Q: A histidine on a helix sits among aromatic and charged neighbours in the site this antibody Fv is modelled against. The target is ferrous iron transport protein A from Euryarchaeota: MFPLAFVGEGKRVILKYFAGGHGIFRKLVDMGLNPGSEIFVVRNQMAGPLIISVKGGQIALGRGIAMKIYVEVKE

The starting Fv is: VH: EVKLLESGGGLVKPGGSLKLSCTASGISVDDNIMSWVRQIPEKRLEWVASIYPNGDIYYPDSVAGRFTISRDNVRNILYLQMSSLRSEDTALYYCARGFSFDYWGQGTLVTVSS VL: DIVMTQAAFSNPVTLGTSASISCRSTKSLVTSSGVILLYWYLQKPGQSPQLLIYQGSKLASGVPNRFSSSGSGTDFTLRISRVEAEDVGVYYCAQKYDDPTTFGGGTKLEIK

In silico complex, binder last:
Amino acid sequence: MFPLAFVGEGKRVILKYFAGGHGIFRKLVDMGLNPGSEIFVVRNQMAGPLIISVKGGQIALGRGIAMKIYVEVKE
Amino acid sequence: EVKLLESGGGLVKPGGSLKLSCTASGISVDDNIMSWVRQIPEKRLEWVASIYPNGDIYYPDSVAGRFTISRDNVRNILYLQMSSLRSEDTALYYCARGFSFDYWGQGTLVTVSS
Amino acid sequence: DIVMTQAAFSNPVTLGTSASISCRSTKSLVTSSGVILLYWYLQKPGQSPQLLIYQGSKLASGVPNRFSSSGSGTDFTLRISRVEAEDVGVYYCAQKYDDPTTFGGGTKLEIK
């Protein structure tokens, strides 16, 4: 498991857990992210926000929050 | 199937120390959020420690500085090292898995009495 | 810390009828998107707690759908339809909205 912030473009990953306190957890569930969510990384230039796809909707995600989301790569 | 088994409870004097163990099977303690939750006999539940897969550790103020959560990933054991014990630490101590506490052990009783 | 409040006893119920258990929090448990960070646990006599409901209304694995939870803001209700003898025990609500996680004092379900 490793942070979502480091996942390359075009990869599919499964969200495993959130790091941080309950306040971070609230922000992530507000974006529709839970353990078991499948995430497709649409854009990651390794600087600035990520663009991810969740249930067919796209979300702009700050790198600070993407460092708190731990995933496993699906191939 | 997931099984969690606590041990190491007993009678200890105030100011004393005790180390609890939780042996896990069916899951790996380093791949799951693992927590200790205590129950004052026949009363309320209180969360007392969590360790996350990345190694982040959290405690409430009531035990911070006195309790240390740790794990042995080879033996698949979760620990709670308790020190400077007080009478209000008397409780049944459970280990629990996940953010939602979806699996619990049977508990081990800690009695702090003068 | 968020305080969770429950009555110590439910109204006694006849087997096969419905029961309701109330829980109240000192702060809203509803996120800006409407997710409720309320959890329910059952502790049967002589057993450890078990998760029944997470995130306001989602059933834990293996929990029958005669269990449900509803509520808003700071007031929440666990409903058990067709109460069975195995449902006897103490029901705890808990919040995971703010650190630390806190539990209600538990409500004992009585059958008569």
């Amino acid at each position: 498991m490793f942070p979502l912030a480091f996942v390359g473009e075009g990869k599919r990953v499964i969200l495993k857990y959130f790091a941080g306190g309950h306040g971070i957890f609230r922000k992530l569930v507000d974006m529709g992210l839970n353990p078991g969510s499948e995430i497709f990384v649409v854009r990651n230039q390794m600087a600035g926000p990520l663009i991810i796809s969740v249930k067919g909707g796209q979300i702009a995600l700050g790198r600070g929050i993407a460092m708190k989301i731990y995933v496993e790569v699906k191939e | 199937e997931v099984k969690l088994l606590e041990s190491g409870g007993g009678l200890v004097k105030p100011g004393g120390s005790l180390k609890l163990s939780c042996t896990a099977s069916g899951i790996s303690v380093d791949d799951n959020i693992m927590s200790w939750v205590r129950q004052i006999p026949e009363k309320r539940l209180e969360w007392v420690a969590s360790i996350y897969p990345n190694g982040d550790i959290y405690y409430p103020d009531s035990v911070a500085g006195r309790f240390t959560i740790s794990r042995d990933n080879v033996r698949n054991i979760l620990y709670l090292q308790m020190s400077s014990l007080r009478s209000e630490d008397t409780a049944l101590y459970y280990c629990a898995r996940g953010f939602s506490f979806d699996y619990w052990g049977q508990g081990t009783l800690v009695t702090v009495s003068s | 810390d968020i305080v969770m409040t429950q009555a110590a006893f439910s109204n006694p119920v006849t087997l096969g009828t419905s029961a309701s258990i109330s829980c109240r929090s000192t702060k809203s448990l509803v996120t800006s998107s409407g997710v409720i960070l309320l959890y329910w646990y059952l502790q049967k006599p002589g057993q450890s707690p078990q998760l029944l409901i997470y995130q306001g209304s989602k059933l834990a694995s293996g929990v029958p759908n005669r269990f449900s939870s509803s509520g808003s803001g700071t007031d929440f209700t666990l409903r058990i339809s067709r109460v069975e003898a195995e449902d006897v025990g103490v029901y705890y609500c808990a919040q995971k909205y703010d650190d630390p996680t806190t539990f209600g004092g538990g409500t004992k379900l009585e059958i008569k």

How do the two meet?

A: Structures and binding changes alike are computed here, with no measurement to confirm them. Numbering is sequential along each chain; binder residues carry VH or VL, and unprefixed residues are the target's. VH I33, VH Y52, VH P53 and VH N54 gather around Y17 on a strand. VH F99 and the third VL loop surround that histidine, H22, while the first VL loop follows the helix across F25, R26, V29 and D30.

Q: In what direction, if any, does VH S28T move binding?

A: It is predicted to stay put. Neither serine nor threonine keeps in contact with the target, so the starting Fv remains the baseline.

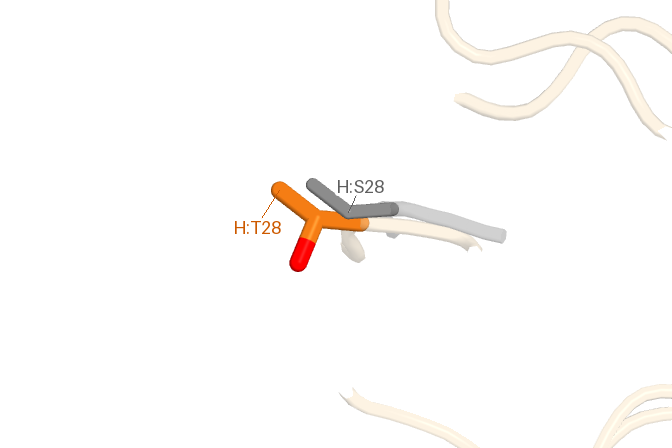
VH S28T has no target residue near enough to draw; close-ups show old side chains in gray, new ones in orange and target residues in blue. Throughout, dashed lines are the polar contacts of just the one model drawn; the description keeps to bonds found in a majority of the models.

Q: After VH P53F, how well does the Fv bind?

A: Less well, by prediction, so proline stays. It rests against M1 and Y17, whereas phenylalanine meets Y17 and Y70. Despite new contacts elsewhere, VH Y52 comes off Y17 and VH N54 loses its backbone hydrogen bond there. The larger ring seems to displace its own loop.

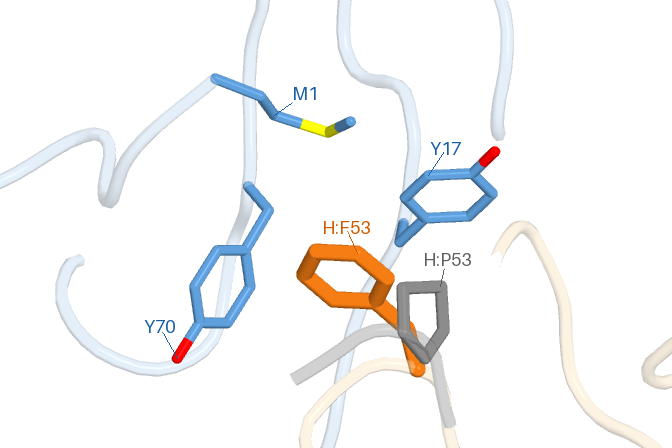
VH P53F beside M1, Y17 and Y70.

Q: Does binding get worse or better with VL T31Y/D99G?

A: Far worse, the prediction says, and both are dropped. The threonine lies against R26 and hydrogen bonds to D30, while the aspartate hydrogen bonds to H22. The new design cannot be placed reliably on the target, and neither mutation can be blamed alone.

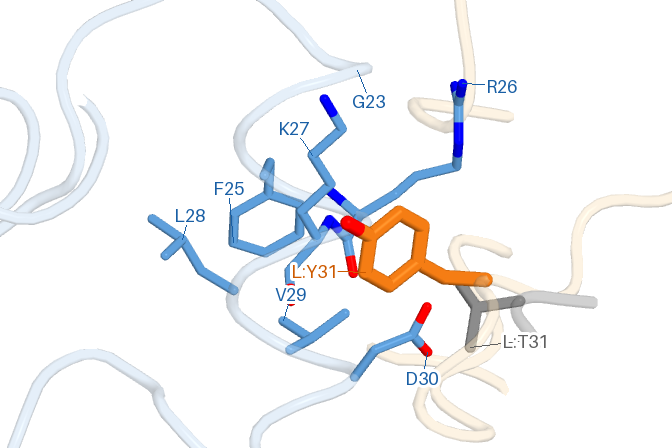
VL T31Y, overlaid on the baseline pose, with target residues including R26 and D30.

Q: Which way, if any, does VL S33K move binding?

A: Upward in the prediction, making this the baseline. Lysine gives up serine's side-chain hydrogen bond to D30 but keeps the backbone bond and the packing. Its positive charge may suit the acidic D30, although no salt bridge appears.

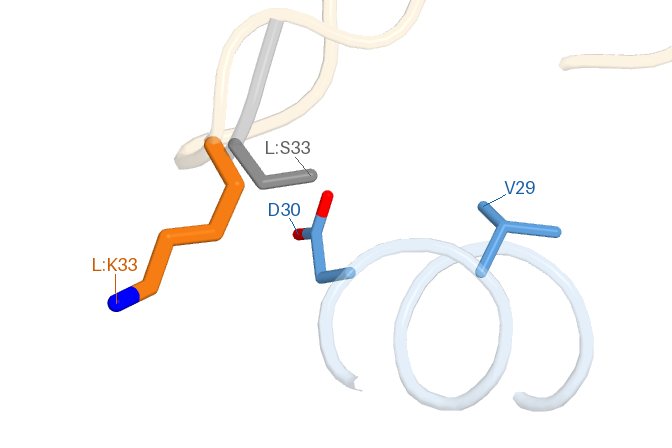
VL S33K with V29 and D30.

Q: How well does the design with VH D56E bind?

A: About as well as before, by prediction. Aspartate only grazes A19, while the longer glutamate forms a salt bridge with K68. That pairing may merely repay the cost of shedding water, and the mutation is not kept.

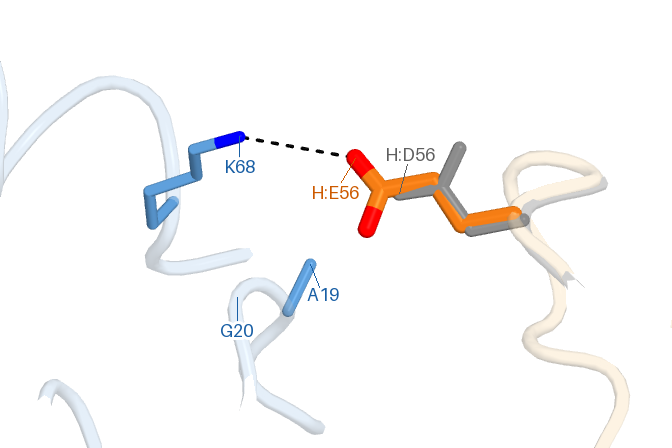
VH D56E near A19, G20 and K68.

Q: Is binding worse or better with VH P53H?

A: It is computed to be worse, and the baseline stands. Like phenylalanine, histidine trades M1 for Y70, and Y17 loses both its packing with VH Y52 and its bond to VH N54. Two different aromatic rings causing similar shifts suggest that the loop needs proline's compact, rigid shape.

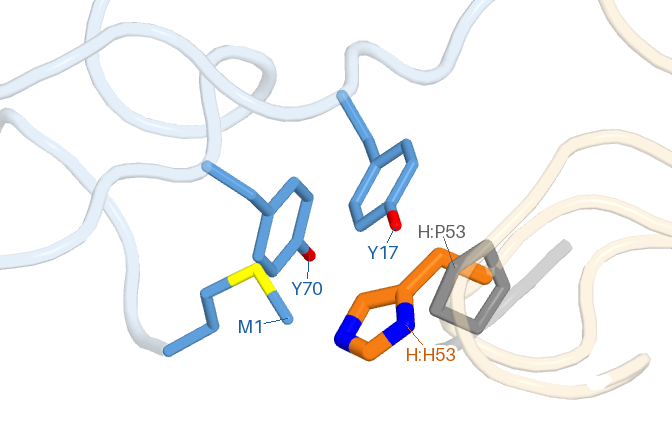
VH P53H with M1, Y17 and Y70.

Q: In what direction, if any, does VL D99N take binding?

A: Sharply downward in the prediction, so aspartate stays. It touches G21 and H22 and hydrogen bonds to both the backbone and side chain of H22. Asparagine holds on to the side chain but loses G21 and the bond to the backbone. Since the two are similar in size, charge or hydrogen-bonding pattern probably matters.

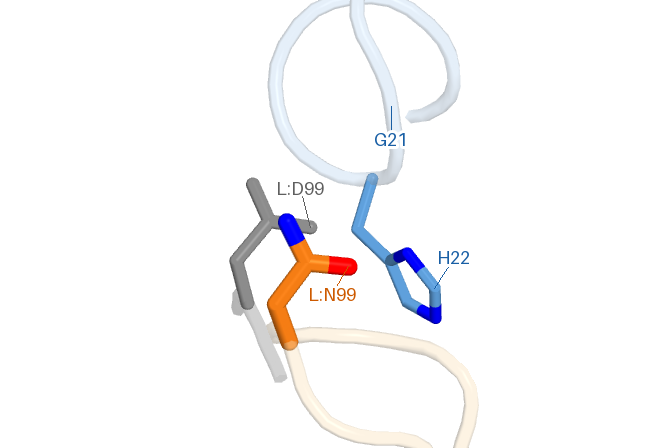
VL D99N beside G21 and H22.

Q: After VL T101H, how well does the Fv bind?

A: Less well, as modelled, so threonine remains. Histidine still hydrogen bonds to H22 and adds packing against it, but VL D99 loses its bond to the H22 backbone. The added bulk may crowd this corner.

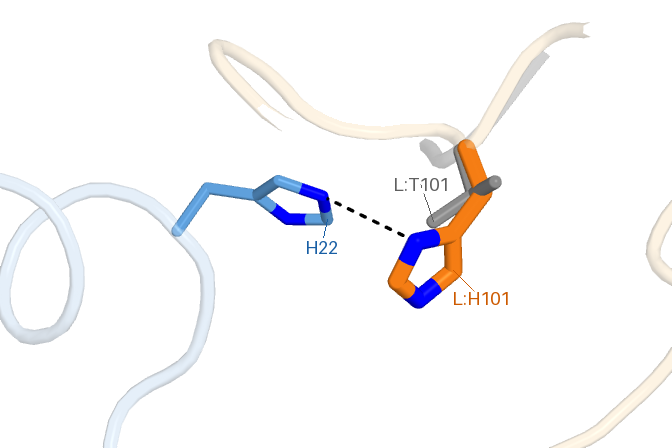
VL T101H next to H22.

Q: Does VL D99Y make binding worse or better?

A: Much worse, by prediction, and it is set aside. Tyrosine holds H22 only through its own backbone, and VH P53 leaves M1. New backbone bonds from VL K96 and VL D98 to H22 do not compensate, which again suggests a preference for a small, acidic side chain.

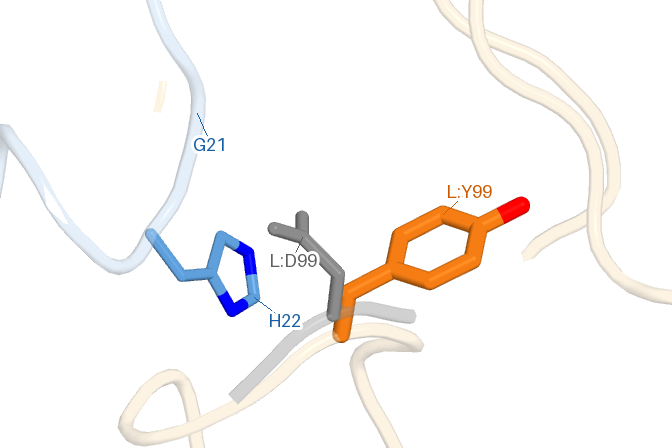
VL D99Y with G21 and H22.

Q: Which way, if any, does binding go with VH P53H/VL Y97F?

A: Downward, as computed, and neither is kept. Histidine again swaps M1 for Y70 and disturbs its neighbours on Y17. Phenylalanine preserves tyrosine's packing and backbone bond with R26. VH P53H is unfavorable alone and could account for the result, leaving the effect of VL Y97F unclear.

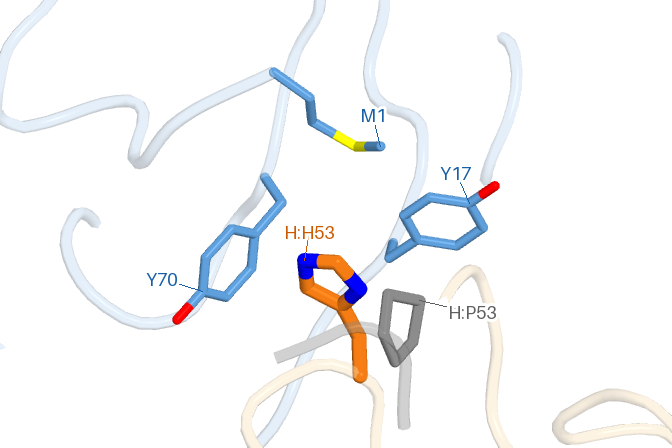
VH P53H in the paired design, with M1, Y17 and Y70.

Q: How well does the Fv bind after VL K96I?

A: Better than before, by prediction, and this becomes the baseline. Lysine lies against H22, whereas isoleucine meets F25, a natural partner for a hydrophobic side chain. VH Y52 gains packing on G20 and a hydrogen bond to its backbone, and VH F99 reaches G21. VL D99 loses hydrogen bonds to H22, so those bonds alone cannot explain why aspartate is favored there.

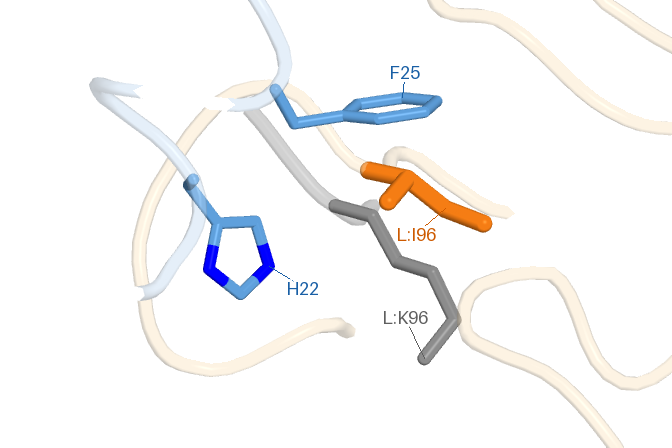
VL K96I with H22 and F25.

Q: Is binding worse or better with VL Y39M?

A: The prediction is worse, so tyrosine stays. It only brushes F25, and methionine makes no lasting contact. Yet the contacts of VH Y52 with G20 and VH F99 with G21 disappear, even as VL gains others. Tyrosine may help position the neighbouring loops.

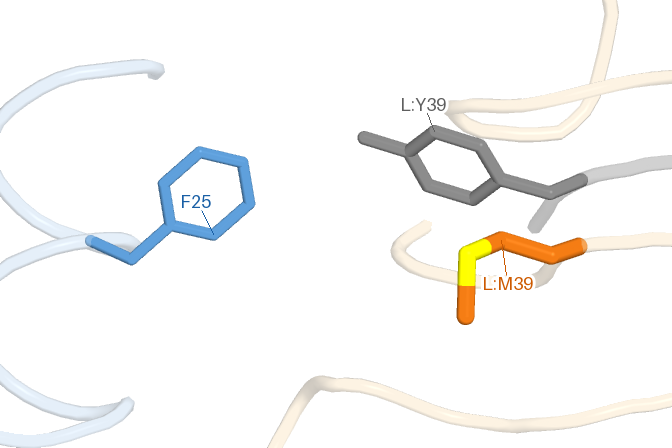
VL Y39M near F25.

Q: In what direction, if any, does VL S32H/L37M move binding?

A: Upward, as modelled, and both join the baseline. Histidine loses serine's hydrogen bond to D30 and hardly reaches it. Methionine keeps leucine's contacts with F25 and V29 but leaves R26. These contacts do not explain the gain, and neither mutation is tested alone.

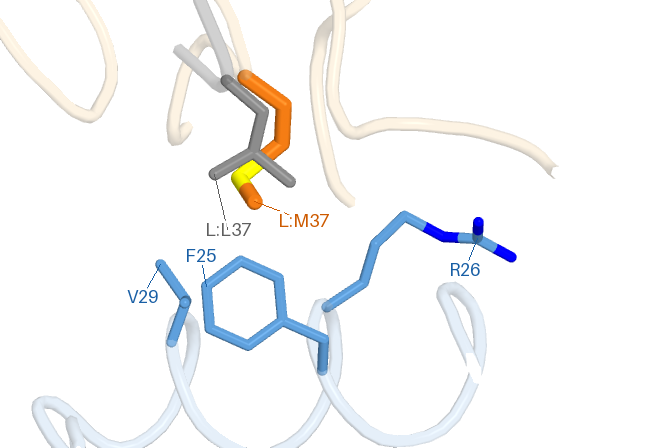
VL L37M with F25, R26 and V29.

Q: After VL Q55Y, how well does the design bind?

A: Far less well, by prediction, so glutamine remains. Tyrosine retains the V29 contact and the hydrogen bond to N34, adding packing on F25 and N34. Across the interface, however, VH I33 leaves F18 and VH Y52 stops packing on G20. The ring may gain local contact at the expense of the overall fit.

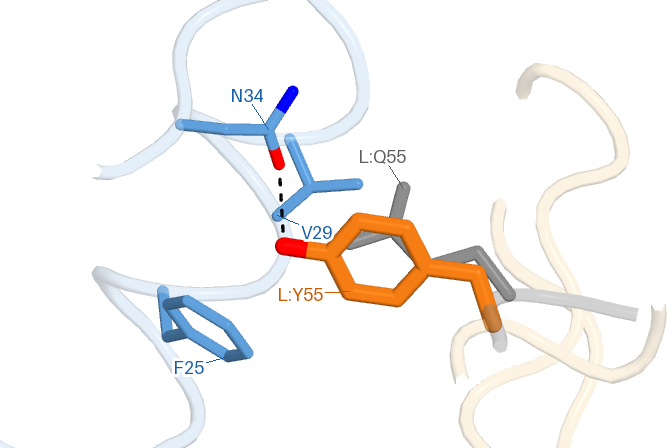
VL Q55Y among F25, V29 and N34.

Q: Does binding get worse or better with VH N54W?

A: It is expected to get much worse, and the baseline holds. Asparagine sits against Y17 and bonds to it through the backbone. With tryptophan, no dependable arrangement of the complex emerges, perhaps because the loop has no room for so large a ring.

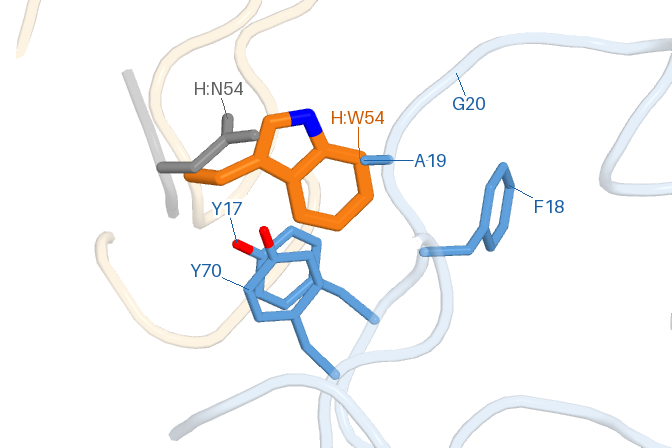
VH N54W, overlaid on the baseline pose, with Y17, F18, A19, G20 and Y70.

Q: Which way, if any, does VH D31A/F99I shift binding?

A: Steeply downward in the prediction, and both are discarded. Alanine removes a negative charge near E72 but nearly loses touch with M1. Phenylalanine spans F18, G21, H22 and F25, while isoleucine reaches only H22 and F25, and VH I33 and VH Y52 also leave F18. Losing the broad ring is a plausible cause, though the two mutations cannot be separated.

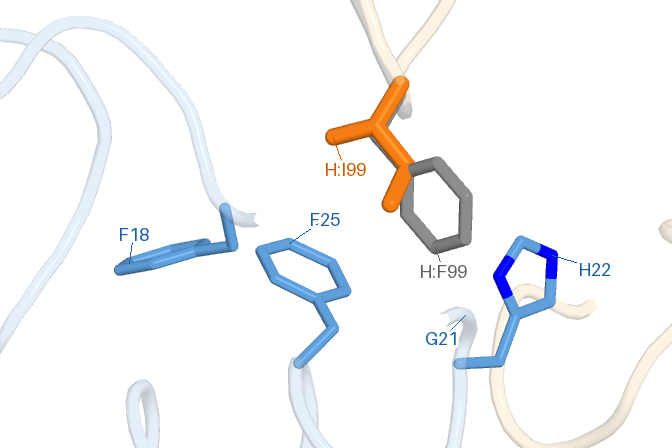
VH F99I with F18, G21, H22 and F25.

Q: How well does the Fv bind with VL V35Q/Y97I?

A: Less well, as computed, so neither carries forward. Glutamine keeps valine's contact with V29 and adds D30, while VL K33 loses its backbone bond to D30. Isoleucine preserves tyrosine's packing and backbone bond with R26. The disturbance at D30 may matter, but either mutation could be responsible.

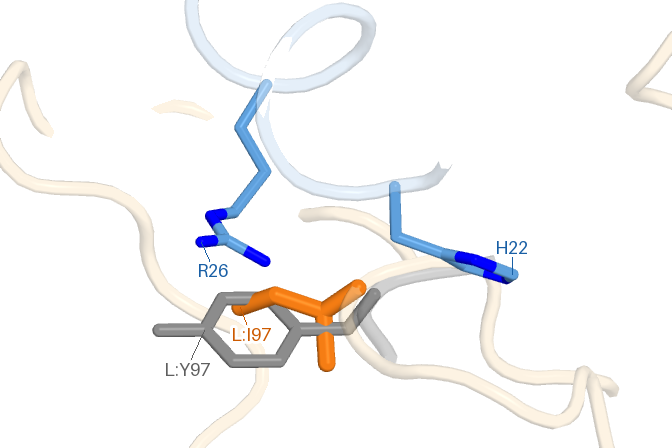
VL Y97I beside H22 and R26.

Q: Is binding worse or better with VL K33Y?

A: Far worse, by prediction, so lysine stays. It packs against D30 and bonds to it through the backbone, whereas the tyrosine design has no trustworthy placement. As serine and lysine both fit, a bulky, rigid ring may be the difficulty.

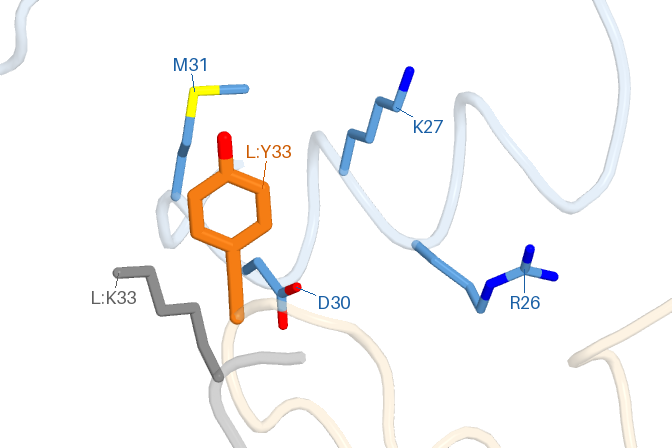
VL K33Y, overlaid on the baseline pose, with R26, K27, D30 and M31.

Q: Which design comes out best overall?

A: The one carrying VL S32H/S33K/L37M/K96I, with VH unchanged. It is predicted to bind far better than the start, and its interface is modelled with confidence. Its sequence is: VH: EVKLLESGGGLVKPGGSLKLSCTASGISVDDNIMSWVRQIPEKRLEWVASIYPNGDIYYPDSVAGRFTISRDNVRNILYLQMSSLRSEDTALYYCARGFSFDYWGQGTLVTVSS VL: DIVMTQAAFSNPVTLGTSASISCRSTKSLVTHKGVIMLYWYLQKPGQSPQLLIYQGSKLASGVPNRFSSSGSGTDFTLRISRVEAEDVGVYYCAQIYDDPTTFGGGTKLEIK

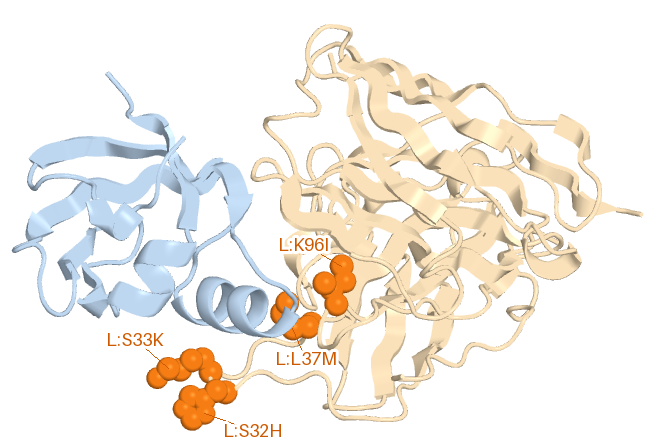
The whole final complex, with the target pale blue, the binder pale orange and the side chains of VL S32H/S33K/L37M/K96I as orange spheres.

Q: What does this target want from a binder?

A: Along Y17 to G20, the predictions favor compact side chains at VH P53 and VH N54, beside the ring of VH Y52. Around H22, they favor acidic VL D99, small polar VL T101 and probably the broad ring of VH F99. The F25 and V29 surface appears to suit hydrophobic partners, most clearly VL I96, alongside VL M37 and VL V35, with VL Y39 as likely support. Polar groups complete the fit: VL D98 pairs with R26, VL T31 and VL K33 hold D30, and VL Q55 bonds to N34.

The predictions argue against replacing VL D99, and against introducing aromatic rings at VH 53, VH 54, VL 33, VL 55 or VL 101. Extra contact at one position is no sure gain, especially when other parts of the binder lose their hold on the target.